The target is a reverse transcriptase-like protein, or possibly one domain of it.

Target sequence: MIEVYIDGASKGNPGPSGAGVFIKGVQPPVQLSVPLGTMSNHEAEYRALLLALKYCIEHNYSTVSFRTDSQLVERALEKEYAKNKIFAPLLDEALQYIKNFDLFFIKWIPSSQNKVADELARKAILQN

Starting nanobody, numbered sequentially along the chain like the target: EVQLVESGGGLVQAGGSLRLSCVASGITFRYTLLAWYRQPPGNERDWVATIFDGLTFYADSVKGRFTVSRDNAKNTLYLQMNSLEPEDTATYYCWDYDRKIWGQGTLVTVSS

All structures and binding outcomes described here come from a predictive model, and none has been measured.

## Variant 1: F52N

The binder's Phe52, in CDR2, rests against Leu51, Lys54 and Tyr55 on a target helix. Changing it to asparagine puts the variant far behind the starting design in the prediction. The model cannot place the binder reliably, so there are no new contacts to read. A small polar amide is probably a poor replacement for a ring that covers greasy surface.

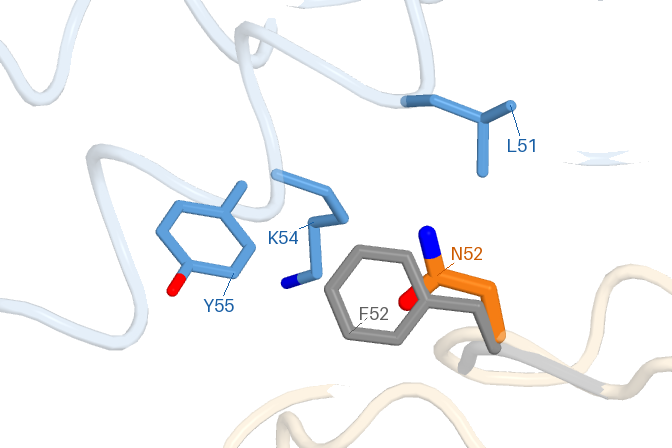
F52N laid onto the earlier pose, with the old side chain in gray, the new one in orange, and target residues Leu51, Lys54 and Tyr55 in blue. The close-ups each come from a single predicted structure, whose polar contacts are dashed; some don't hold up in repeat predictions, and the text doesn't count them.

## Variant 2: G54T

Gly54, in the binder's CDR2, has no lasting contact with the target. Threonine here is favored by the calculation, and this variant becomes the current lead. Thr54 makes no lasting contact either, so the interface does not explain the gain. Replacing a flexible glycine may help the loop hold its shape.

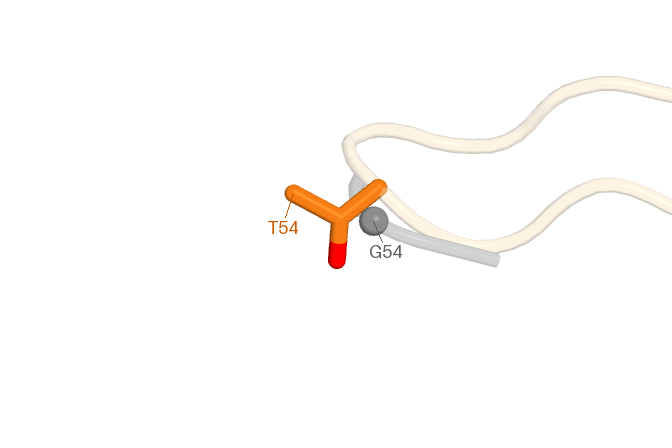
G54T, with no target residue near enough to draw.

## Variant 3: L33F and F52W

Two binder side chains grow together. Leu33 in CDR1 touches the target's Leu32 and Leu51, while Phe52 now lies against target residues Leu51, Lys54, Tyr55 and Glu58. By the model, the variant is much less likely to bind, and no dependable pose emerges. Both original residues meet the same target leucine, so larger rings may crowd that area, though either substitution could be responsible.

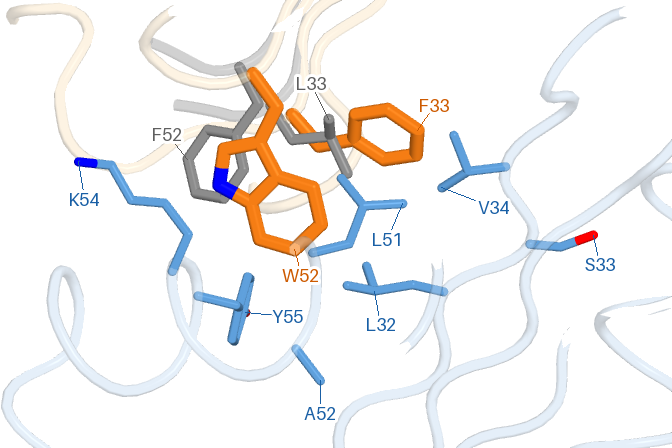
L33F and F52W laid onto the earlier pose, near target residues including Leu32, Val34, Leu51, Lys54 and Tyr55.

## Variant 4: Y31R

The binder's Tyr31, in CDR1, leans on the target's Glu58. With arginine in its place, the variant comes out ahead in the prediction and takes over as the current lead, keeping G54T.

Arg31 touches the same glutamate but forms no salt bridge. Meanwhile, the binder's Asp53 no longer sits close to the like charge of that glutamate. A flexible polar side chain may suit this spot better than a ring, but the contacts do not establish the cause.

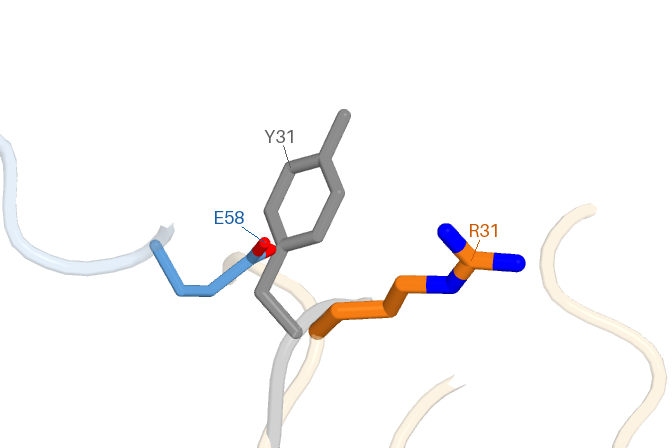
Y31R beside the target's Glu58.

## Variant 5: Y58M

Tyr58 in the binder's CDR2 only grazes the target's Leu36 and Gly37. Methionine leaves the prediction essentially unchanged, and the current lead stays. Met58 just brushes the target's Gly37, suggesting that this position is too peripheral for the exchange to matter.

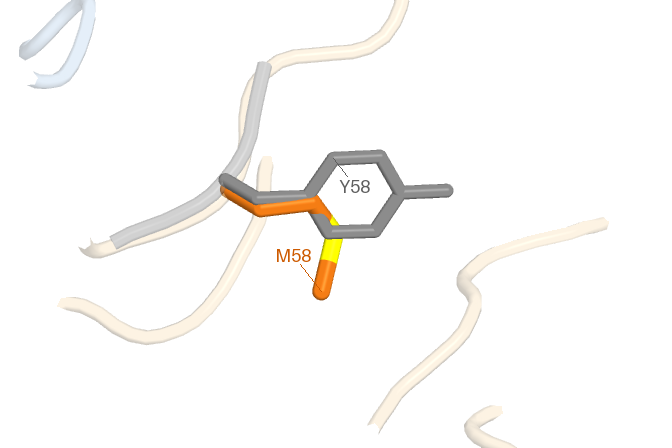
Y58M, with no target residue close enough to show.

## Variant 6: F57H and Y58W

The binder's Phe57, in CDR2, nestles among the target's Leu36, Met39, Arg47 and Leu51, while neighboring Tyr58 skims target Leu36 and Gly37. Substituting histidine and tryptophan, respectively, is strongly disfavored by the calculation.

His57 keeps target Leu36 and Arg47 but loses Met39 and Leu51, and Trp58 remains marginal. Elsewhere, the binder's Arg31 gains a hydrogen bond to the backbone of target Glu58, but its Trp47 loses touch with target Gln127 and its Lys100 loses a hydrogen bond to target Gln31. Reduced hydrophobic contact at position 57 is a plausible cause, although this pair cannot isolate it.

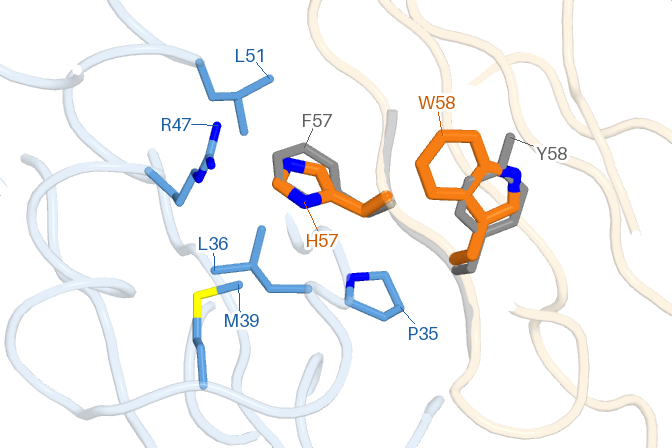
F57H and Y58W near the target's Pro35, Leu36, Met39, Arg47 and Leu51.

## Variant 7: L55R and Y97V

Leu55 in the binder's CDR2 sits against the target's Leu50 and Leu51, and the binder's Tyr97, in CDR3, contacts target Val34. Changing them to arginine and valine is predicted to destabilize the complex severely. The binder's placement becomes uncertain. Putting a charge against leucines may be costly, but the loss of the CDR3 ring could also contribute.

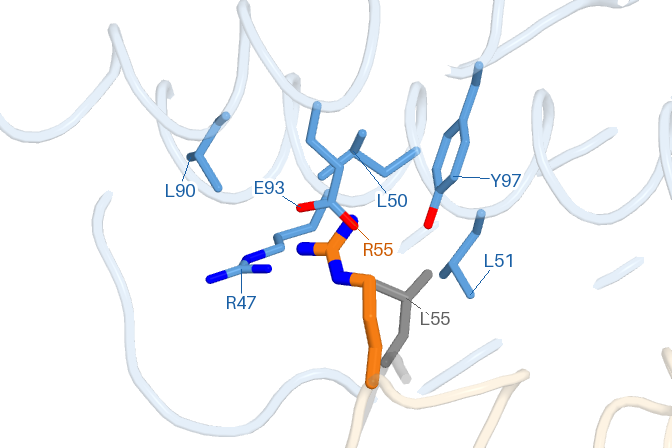
L55R laid onto the earlier pose, near target residues including Arg47, Leu50, Leu51 and Glu93.

## Variant 8: K100Y

The binder's Lys100, in CDR3, hydrogen-bonds to the backbone of target Gln31. The tyrosine variant falls far behind the current lead in the prediction. Tyr100 still makes a hydrogen bond to that backbone, so the contacts leave the drop unexplained. Keeping a hydrogen bond does not ensure that a substitution is tolerated.

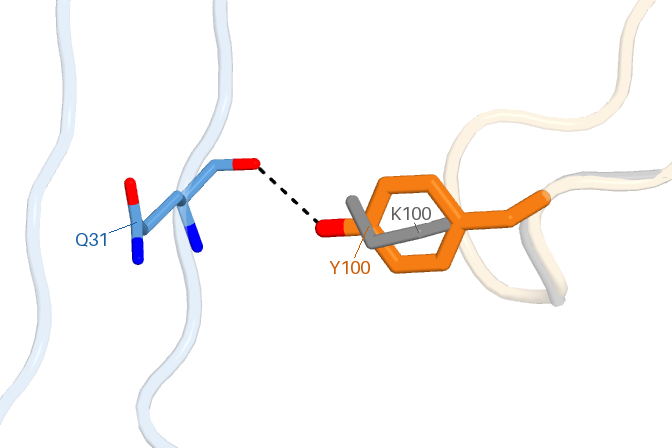
K100Y next to the target's Gln31.

## Variant 9: L55Y

Here the binder's Leu55, which touches target Leu50 and Leu51, becomes tyrosine. The calculation disfavors the change. Tyr55 retains target Leu50, reaches Glu93, and hydrogen-bonds to the target's Glu93 and Tyr97, but it gives up Leu51. The new polar contacts apparently do not compensate for the way leucine fits this hydrophobic patch.

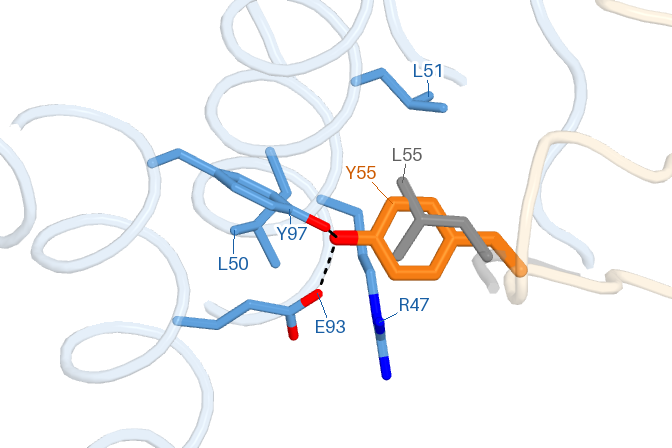
L55Y among the target's Arg47, Leu50, Leu51, Glu93 and Tyr97.

## Variant 10: F52Y and D53L

This pair alters the binder's Phe52, which meets target Leu51, Lys54, Tyr55 and Glu58, and its Asp53, which forms a salt bridge with target Lys54. The variant is far less likely to bind, by the model, which finds no trustworthy arrangement for the complex. Leucine cannot make the salt bridge, and tyrosine adds a hydroxyl to a largely nonpolar contact. Either could account for the result.

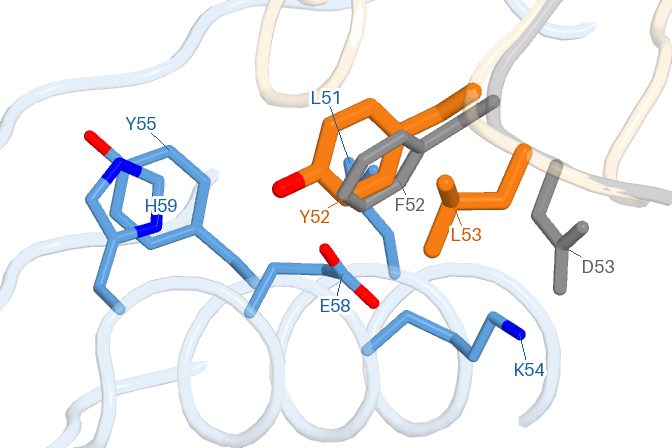
F52Y and D53L near the target's Leu51, Lys54, Tyr55, Glu58 and His59.

## Variant 11: F57H

Histidine now replaces the binder's Phe57 on its own, removing the phenyl ring from target Leu36, Met39, Arg47 and Leu51. The prediction puts this variant far behind, with no reliable pose. F57H is thus sufficient for a loss like that in variant 6. The site seems to need a hydrophobic ring, and the smaller, more polar imidazole falls short.

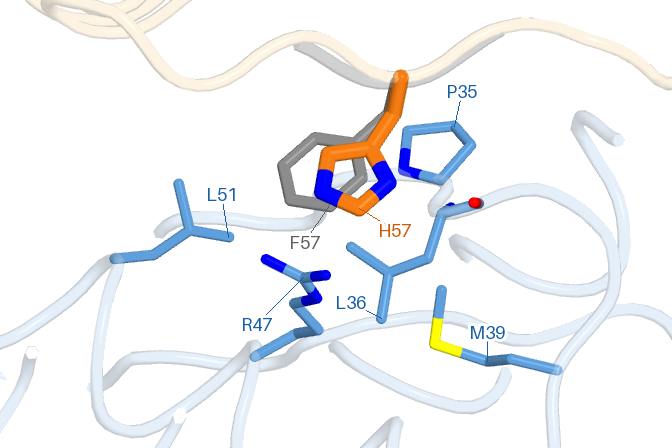
F57H laid onto the earlier pose, with the target's Pro35, Leu36, Met39, Arg47 and Leu51.

## Variant 12: F52S and Y58W

Serine replaces the binder's Phe52, which covers target Leu51, Lys54, Tyr55 and Glu58, and tryptophan replaces Tyr58, which lightly touches target Leu36 and Gly37. Together they are predicted to destabilize the complex.

Ser52 trades the ring's contacts for a hydrogen bond to target Glu58, while Trp58 stays at the margin. The binder's Leu33 and Thr50 pick up target Leu51 and Val34, respectively, but its Asp53 moves near the like charge of Glu58. Lost nonpolar coverage at position 52 would fit variant 1, though the tryptophan's share is unknown.

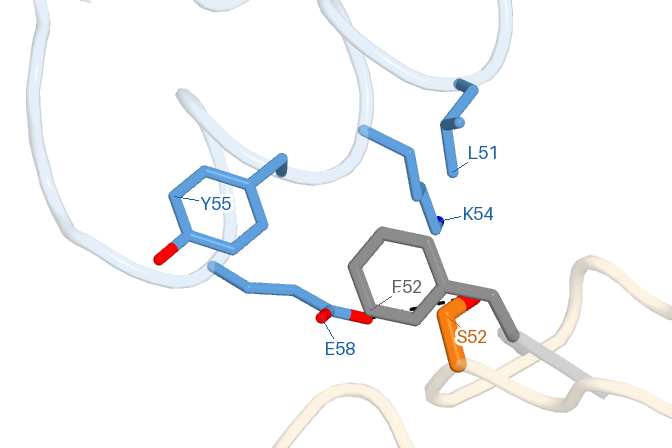
F52S facing the target's Leu51, Lys54, Tyr55 and Glu58.

## Variant 13: R30K and L55R

The binder's Arg30, in CDR1, makes only glancing contact with target Glu58, whereas Leu55 lies against target Leu50 and Leu51. Lysine at 30 with arginine at 55 is heavily disfavored by the calculation, and the pose is again unresolved. R30K is conservative and L55R is shared with variant 7, so suspicion falls on the arginine, although neither variant tests it alone.

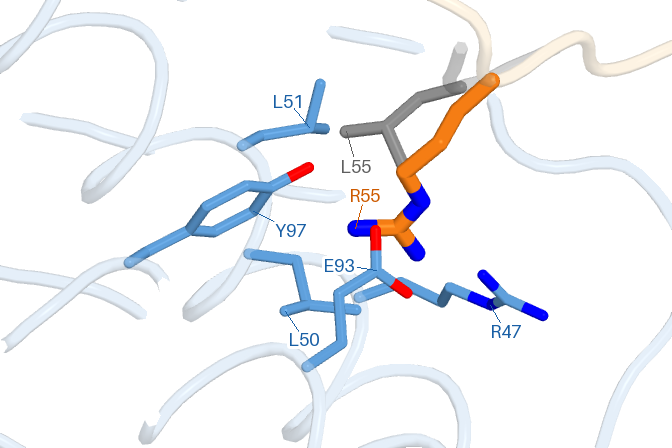
L55R laid onto the earlier pose, beside the target's Arg47, Leu50, Leu51, Glu93 and Tyr97.

## Variant 14: L55A and D98R

Alanine shortens the binder's Leu55, the partner of target Leu50 and Leu51. Arginine replaces Asp98 in CDR3, which hydrogen-bonds to target His59. The variant comes out far behind in the prediction.

Arg98 keeps that hydrogen bond and also lies against the target's Tyr55 and His59. Ala55, however, leaves the leucines and only grazes target Lys54, and the binder's Asp53 loses its salt bridge to that lysine. The CDR2 losses may outweigh the added CDR3 contact, but the two substitutions cannot be separated.

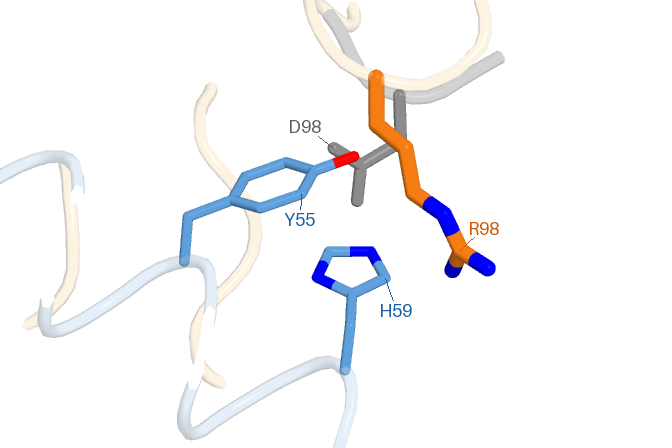
D98R beside the target's Tyr55 and His59.

## Variant 15: F52L and Y97N

Leucine replaces the binder's Phe52, against target Leu51, Lys54, Tyr55 and Glu58, and asparagine replaces its Tyr97, against target Val34. The pair is predicted to stabilize the complex. It joins G54T and Y31R in the current lead.

Leu52 holds the target's Lys54, Tyr55 and Glu58 but not Leu51, and Asn97 just skims target Leu32. The binder's Thr50 now contacts target Val34, and its Asp53 touches target Glu58 despite their like charges. The binder's Trp47 loses target Gly37 and Asn128, and Lys100 loses its hydrogen bond. Leucine may preserve enough nonpolar contact while letting the binder settle differently, but neither substitution can be credited alone.

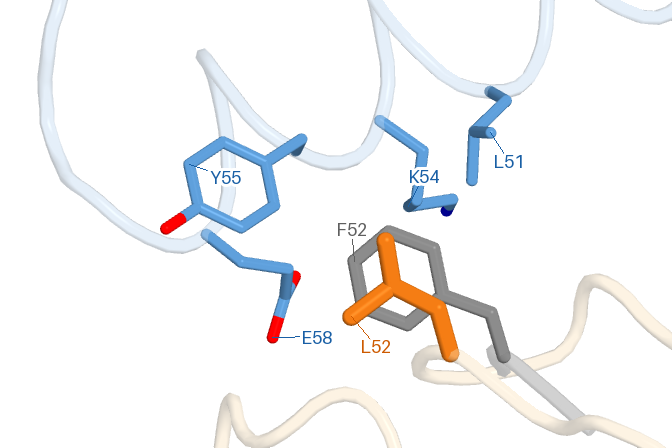
F52L against the target helix bearing Leu51, Lys54, Tyr55 and Glu58.

## Variant 16: L55D

In the current lead, the binder's Leu55 still rests on target Leu50 and Leu51. Aspartate makes binding much less likely, by the model. Asp55 forms a salt bridge with target Lys54, but it abandons the leucines and approaches the negatively charged target Glu93. The binder's Leu52, Phe57 and Asp60 also shed contacts. As with tyrosine, a new polar interaction seems a poor trade for the hydrophobic fit.

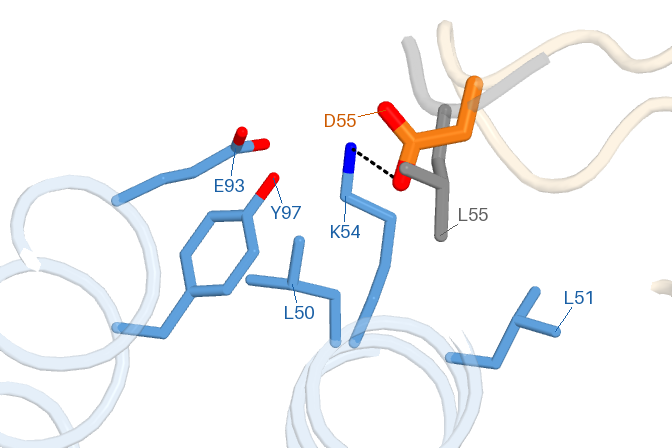
L55D among the target's Leu50, Leu51, Lys54, Glu93 and Tyr97.

## Variant 17: R31N

The binder's Arg31, in contact with target Glu58, becomes asparagine. The calculation rates the two about equally, so arginine stays. Asn31 touches the same glutamate, which suggests that positive charge is not essential here and is unlikely to be the whole explanation for variant 4.

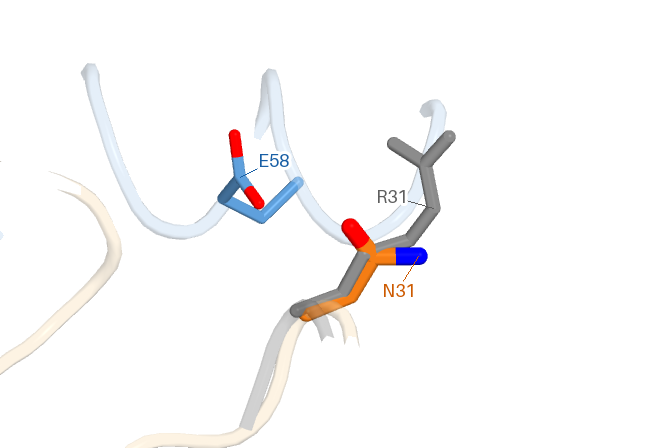
R31N beside the target's Glu58.

## Variant 18: Y58M

Methionine again replaces the binder's Tyr58, which lightly contacts target Leu36 and Gly37, this time in the lead carrying Leu52 and Asn97. The variant comes out level in the prediction and is not carried forward. Met58 brushes the same residues, consistent with a position at the edge of the interface.

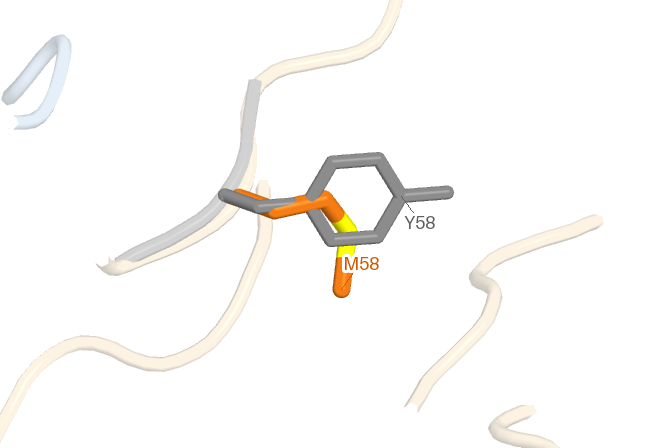
Y58M, with no target residue within drawing range.

## Variant 19: L33S

The binder's Leu33 lies against Leu32 on a target strand. Serine here is predicted to destabilize the complex greatly. Ser33 has no persistent target contact, although backbone hydrogen bonds appear between binder Arg31 and target His59, and between binder Trp47 and target Gln127. The likely cost is the loss of leucine's hydrophobic bulk, which those bonds do not make up for.

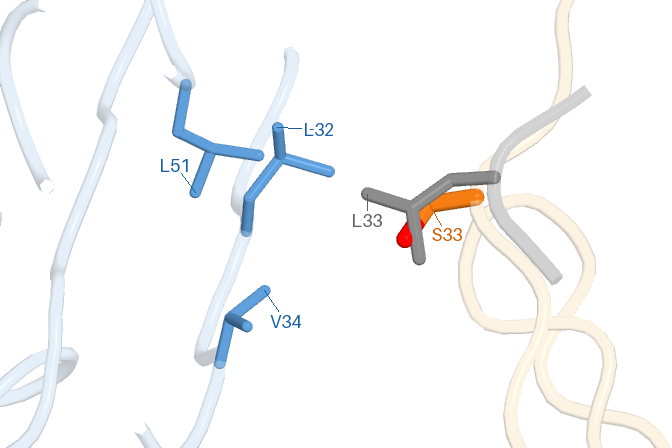
L33S near the target's Leu32, Val34 and Leu51.

## The final design and what the target favors

The best design overall is variant 15, carrying Y31R, F52L, G54T and Y97N. It comes out far ahead of the starting nanobody in the prediction, and its interface is modelled with confidence.

Final sequence: EVQLVESGGGLVQAGGSLRLSCVASGITFRRTLLAWYRQPPGNERDWVATILDTLTFYADSVKGRFTVSRDNAKNTLYLQMNSLEPEDTATYYCWDNDRKIWGQGTLVTVSS

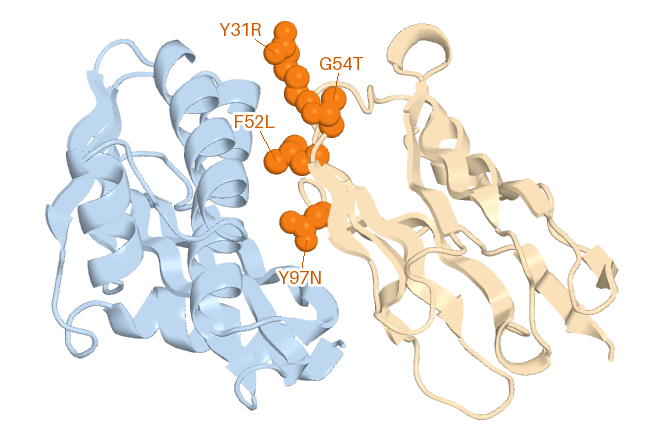
The final complex, with the target in pale blue, the binder in pale orange, and side chains that differ from the start as orange spheres.

The predictions favor hydrophobic side chains of moderate size against the target's strand and helix. On the binder, that means Leu33 against target Leu32, Leu55 against target Leu50 and Leu51, and Phe57 against target Val34, Leu36 and Arg47. Position 52, facing target Lys54, Tyr55 and Glu58, appears to need a nonpolar residue, with leucine doing best when paired with Asn97.

Polar contacts surround this core. The binder's Asp53 forms a salt bridge with target Lys54, and its Asp98 hydrogen-bonds to target His59, although neither was changed alone. The framework contributes too, with Tyr37 and Asp60 hydrogen-bonding to target Gln127 and Thr38, respectively, Trp47 covering target Pro35 and Leu36, and Thr50 meeting target Val34.

At the binder's edges, the calculations prefer threonine to glycine at 54 and lysine to tyrosine at 100. They accept arginine or asparagine at 31, and tyrosine or methionine at 58. They argue against polar or charged replacements at 33, 52, 55 and 57, and variants with bulkier rings at 33, 52 or 55 also fall behind. Above all, they disfavor giving up a well-fitted hydrophobic contact to gain a hydrogen bond or salt bridge.